The binder covers a patch of a gammaproteobacterial lysozyme made of a long stretch of loop and the face of the helix that follows it. The binder, a 63-residue miniprotein, meets this surface with a strand, nearby loops and a helix.

Target sequence: MAQDNVLITLAQEKLVKLIDFEEGWREVPYLCSEGYPTIGFGFRIGPKESALHHYQFTLPRQAGEIWLSSLLASVTSEAEHTPDIKRALASCNEARQAVLISMAYQMGTSALNQFKKTLTAIENRRWDEAHDEMLNSRWAQQTPARAQRHAQQMLTGTWYAGYKVSDLYNIK

Starting binder: MVKVRIVKYPEEGLTEIIFYGDDEVLQPVRFNSEHFMSKEQIKLFIKALKKYYELKEKEEEKR

Every structure and verdict here is a model's prediction, not a laboratory measurement. Each variant is built on the reference, the best design so far, and compared with it. Residues belong to the binder unless marked as the target's.

## Variant 1: N32Q and H35Q

What do glutamines do at strand position 32 and loop position 35?

Result: The prediction is about level, so the starting design remains the reference. Hydrogen bonds from N32 to target H54 and from H35 to target S50 and Y55 give way to glancing contacts. F36 newly meets target P47, perhaps compensating.

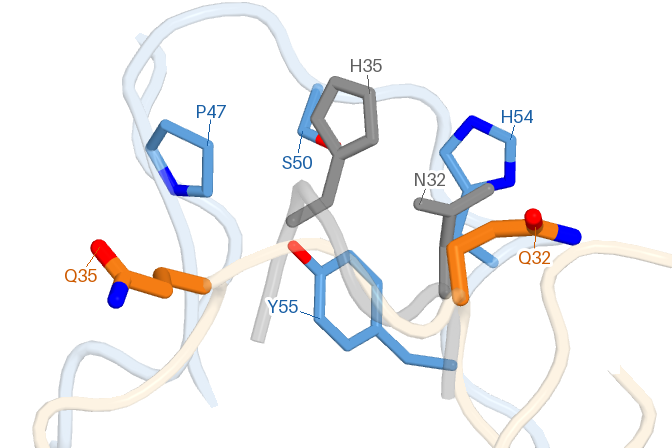
N32Q and H35Q near target P47, S50, H54 and Y55, with old side chains gray, new ones orange and target residues blue. In every panel, a dashed line is a polar contact in that particular model; the text counts only contacts that most of the models share.

## Variant 2: H35V

How does a small, branched hydrophobe fare at 35?

Result: The model sees little difference, and the reference stands. Valine trades the histidine's hydrogen bonds for packing against target P47 and Y55.

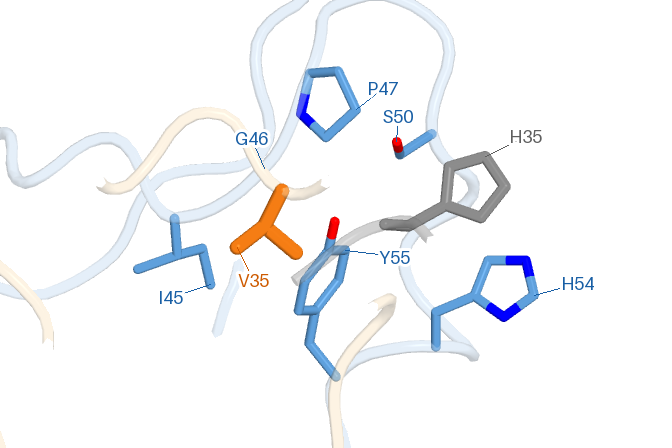
H35V near target P47, S50 and Y55.

## Variant 3: H35L

And the larger leucine?

Result: Binding is about as likely, by the model, and H35 stays. Leucine only grazes target I45, G46, P47 and Y55, suggesting that the histidine's contacts are dispensable.

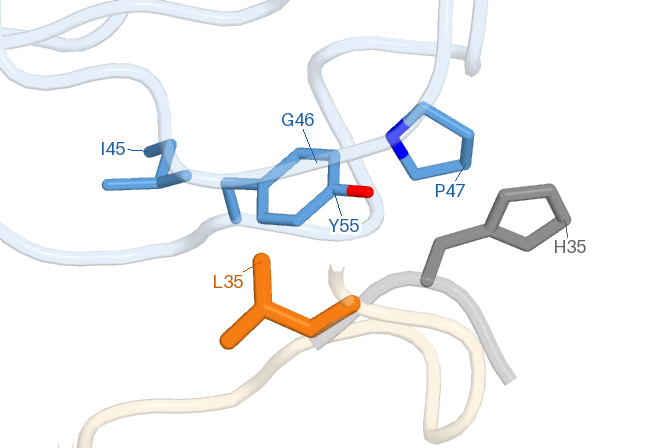
H35L near target I45, G46, P47 and Y55, with the old binder overlaid on the new pose.

## Variant 4: H35K and K47E

What about lysine at 35, with a charge reversal in the helix?

Result: The pair is expected to help and is carried forward. K35 keeps the backbone hydrogen bond to target Y55 and lies against target P47 and H54, giving up target S50. Position 47 makes no lasting target contact before or after, but neither change can be credited alone.

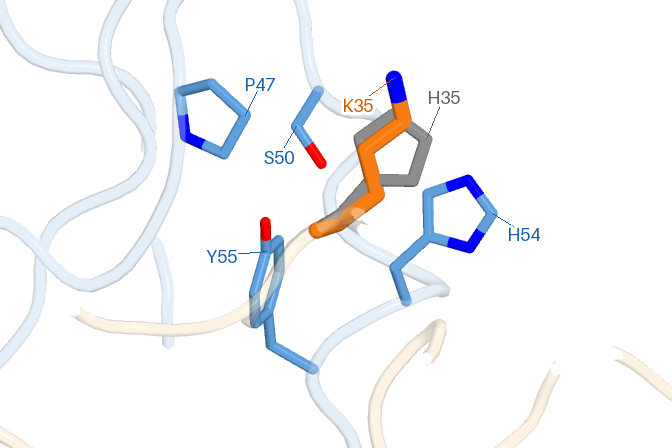
H35K near target P47, S50, H54 and Y55.

## Variant 5: F45E

What happens with an acid at helix position 45?

Result: It comes out behind in the prediction and is dropped. Phenylalanine rests against target F57 and W67, while glutamate keeps only W67, and M37 loses its backbone bond to target I45. A charge probably sits poorly among these rings.

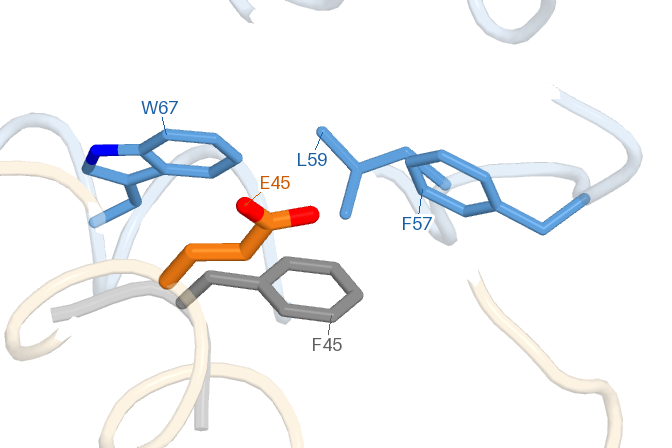
F45E near target F57, L59 and W67.

## Variant 6: L55K

How does lysine compare with leucine further along the helix?

Result: This variant is less likely to bind, by the model, so L55 stays. Leucine brushes target Q62 and I66, and lysine only Q62. Such faint contacts explain little.

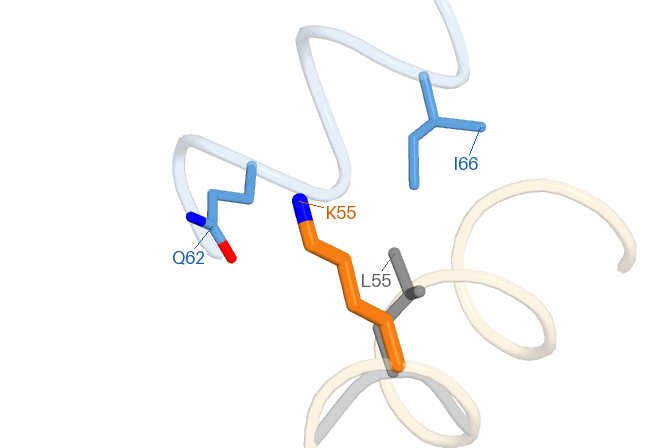
L55K near target Q62 and I66.

## Variant 7: A48N

What does a larger, polar residue do at helix position 48?

Result: It is expected to hurt badly and is discarded. Alanine nestles against target I66 and W67, whereas the model cannot place the variant reliably. Asparagine may be too bulky or too polar for this spot.

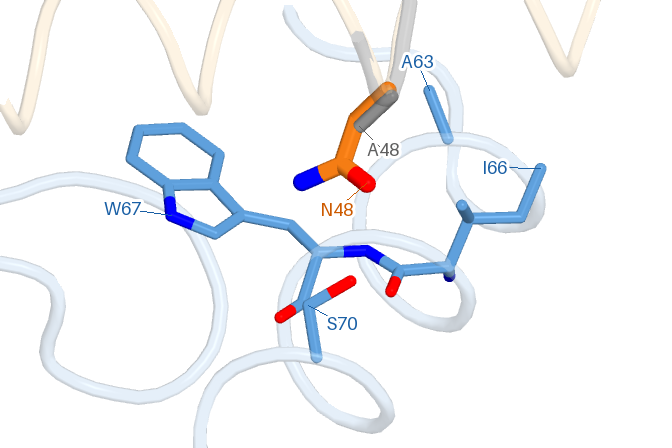
A48N near target A63, I66, W67 and S70, with the variant overlaid on the earlier pose.

## Variant 8: F45L

How does leucine compare with phenylalanine at 45?

Result: F45L comes out far ahead in the prediction and joins the reference. Leucine touches the same target F57 and W67, while L49 leaves target A63. The contacts don't explain so large a gain, though a smaller side chain that is still hydrophobic may fit better between the rings.

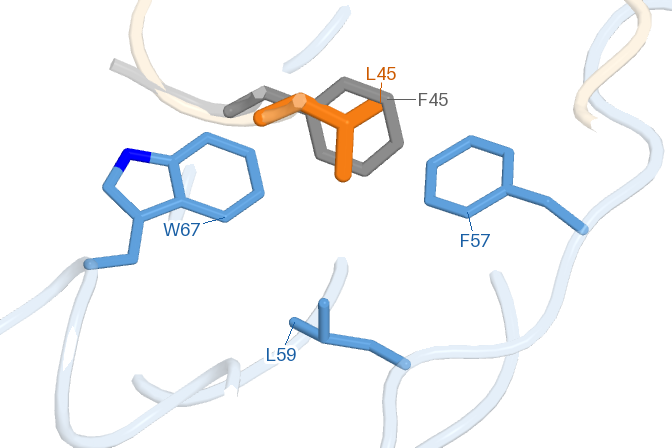
F45L near target F57, L59 and W67.

## Variant 9: K35H and Y52H

What follows from histidines at loop position 35 and helix position 52?

Result: Binding becomes less likely, by the model, and neither is kept. H35 matches the lysine's contacts with target H54 and Y55. H52 still covers target P60 and A63 but hydrogen-bonds to target Q62 instead of packing against it, as L55 now does. Either change could be responsible.

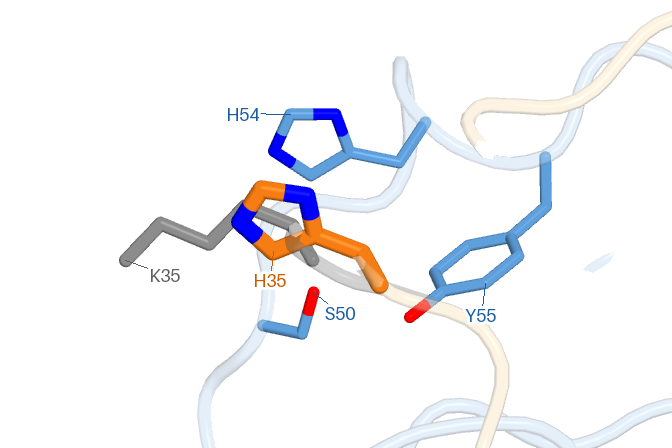
K35H near target S50, H54 and Y55.

## Variant 10: M37S

What does a small hydroxyl side chain do at loop position 37?

Result: M37S is expected to help and enters the reference. Serine gives up methionine's packing on target Y55 and F57 but keeps the backbone bond and packing with target I45. It adds a hydrogen bond to the backbone of target R44 and contact with target G46, while Q41 settles against target W67. A short polar group seems to suit this exposed backbone.

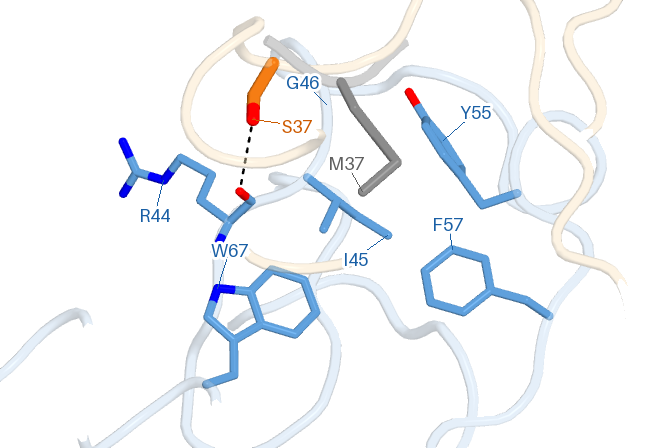
M37S near target R44, I45, G46, Y55 and F57.

## Variant 11: F31I

How does isoleucine fare at strand position 31?

Result: The prediction hardly moves, and F31 stays. Packing shifts from target Y55 to target F57, and K35 also stops packing on Y55. One hydrophobic contact apparently replaces another.

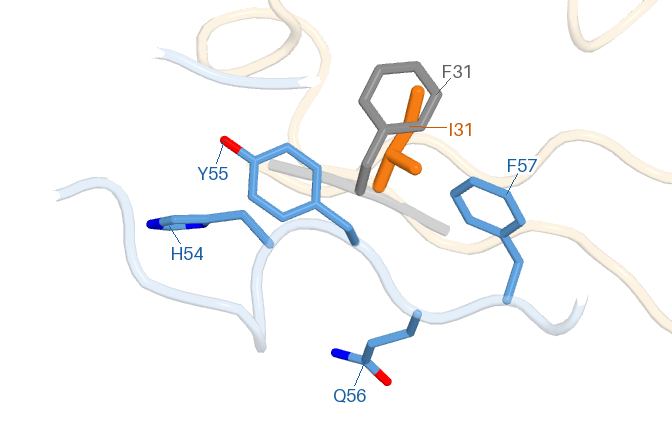
F31I near target Y55 and F57.

## Variant 12: L44E and Y52N

What if helix positions 44 and 52 both take more polar residues?

Result: The variant falls far behind in the prediction and is set aside. E44 hydrogen-bonds to target W67 but loses target L71, and the shorter N52 no longer reaches target P60. F31, N32 and S37 also lose contacts, though S37 and Q41 gain others. Reduced hydrophobic cover is a plausible cause.

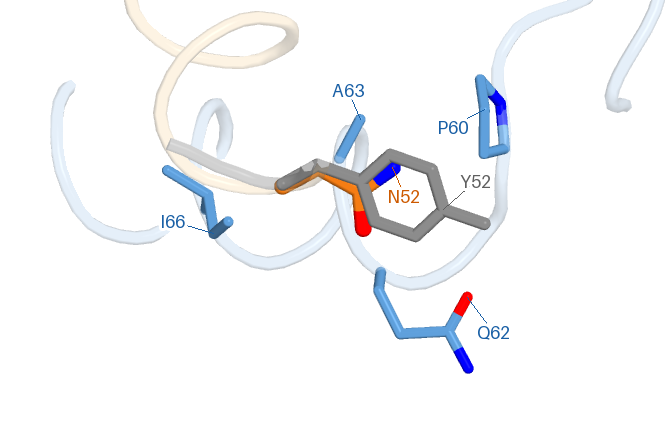
Y52N near target P60, Q62, A63 and I66.

## Variant 13: Q27H

What does histidine do at loop position 27?

Result: It is expected neither to help nor to hurt, so Q27 stays. Glutamine skims target F57 and T58, while histidine bonds to the backbone of T58 and meets target P60. The added contacts bring no clear benefit.

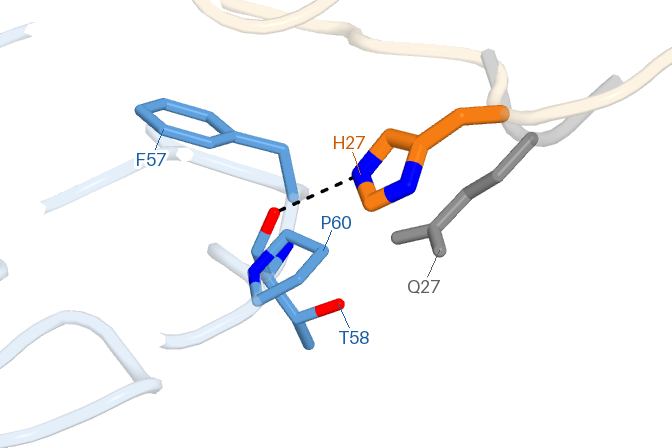
Q27H near target F57, T58 and P60.

## Variant 14: L44E

What does glutamate at 44 do alone?

Result: The model rates binding less likely, and L44 stays. Glutamate again bonds to target W67 and abandons target L71, while Q41 loses its own bond to W67 and A48 leaves target I66. The site seems to prefer a hydrophobe. The steeper fall in variant 12 suggests that Y52N adds its own cost.

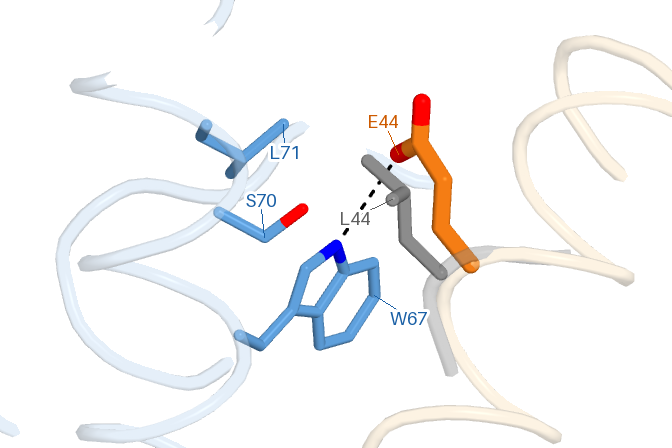
L44E near target W67, S70 and L71.

## Variant 15: L55R

How does arginine fare at 55?

Result: It ties with the reference in the prediction and is not adopted. Arginine lies against target I66, which leucine only brushes, while N32 loses a hydrogen bond to target H54. Positive charge alone therefore seems not to explain lysine's setback.

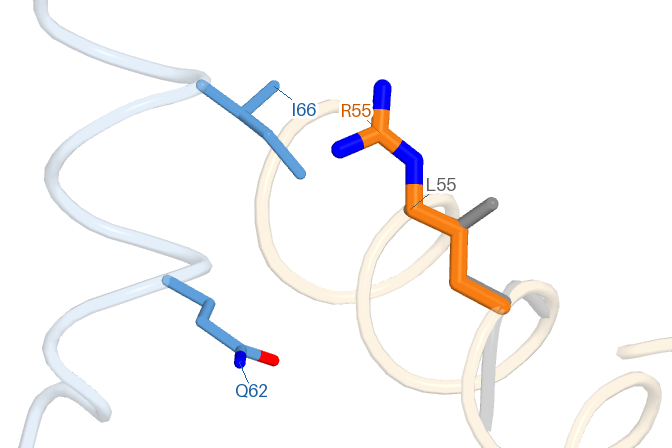
L55R near target Q62 and I66.

## Variant 16: R30F

What does an aromatic ring do at strand position 30?

Result: R30F is much less likely to bind, by the model, and is dropped. Phenylalanine keeps the backbone bond to target Q56 and adds packing there. N32 loses a bond to target H54, but that also happens in variant 15, so the contacts leave the drop unexplained.

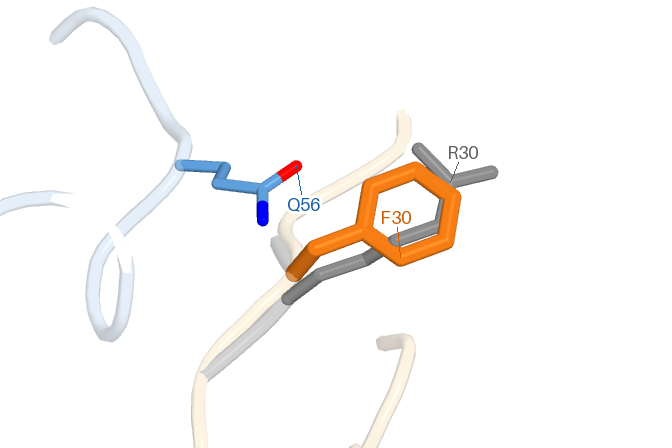
R30F near target Q56.

## Variant 17: R30N and Q41V

What about asparagine at 30, with valine at helix position 41?

Result: Together they are expected to hurt greatly, and the reference stands. No reliable placement emerges. Valine cannot make glutamine's side-chain hydrogen bonds to target W67 and the backbone of target R44, but losing R30 may matter too.

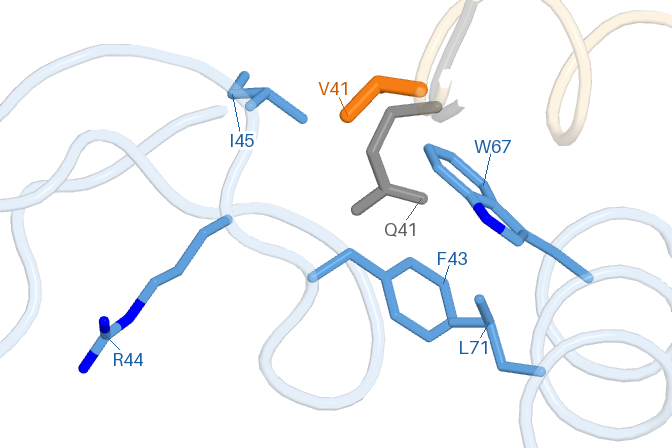
Q41V near target R44, I45 and W67.

## Variant 18: E60A

What does alanine do near the helix's end?

Result: The predicted outcome is much the same, and E60 stays. Neither side chain holds a contact with the target.

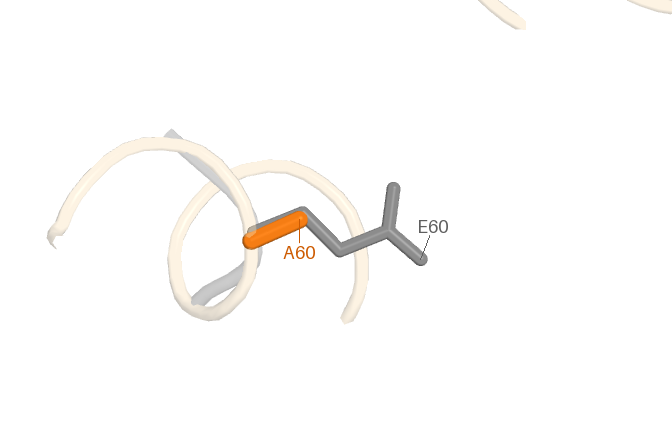
E60A, with no target residue close enough to draw.

## What the target wants

The best design overall is variant 10, carrying H35K, M37S, F45L and K47E. It comes out far ahead of the start in the prediction, with a confidently modelled interface.

Final binder: MVKVRIVKYPEEGLTEIIFYGDDEVLQPVRFNSEKFSSKEQIKLLIEALKKYYELKEKEEEKR

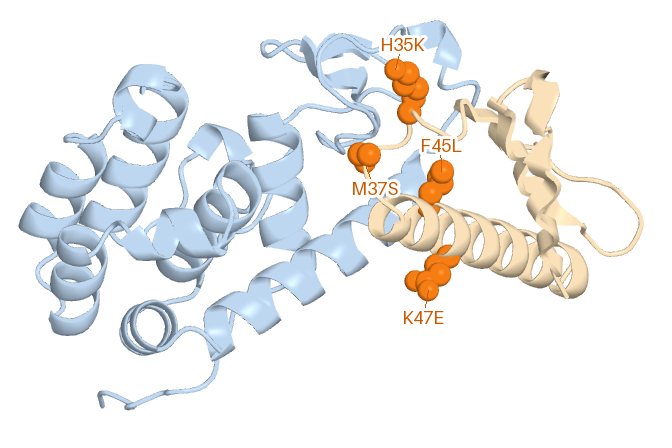
The final complex, with the target pale blue, the binder pale orange and changed side chains as orange spheres.

Against the target's hydrophobic F57, I66, W67 and L71, the predictions favor leucine at binder positions 44 and 45 and a small alanine at 48. They also favor keeping Y52 over target P60, Q62 and A63, although it is never changed alone.

Along the target's loop, they favor backbone pairing: R30 with target Q56, N32 with target H54 and S37 with target I45. Small, polar S37 and the amide of Q41 also bond to the backbone of target R44, while V29, F31 and F36 supply hydrophobic packing around target Y55 and F57. Position 35 is tolerant, with lysine favored in combination with E47.

The predictions argue against glutamate at 44 or 45, asparagine at 48, lysine at 55 and replacing R30. An extra contact alone is no sign of better predicted binding.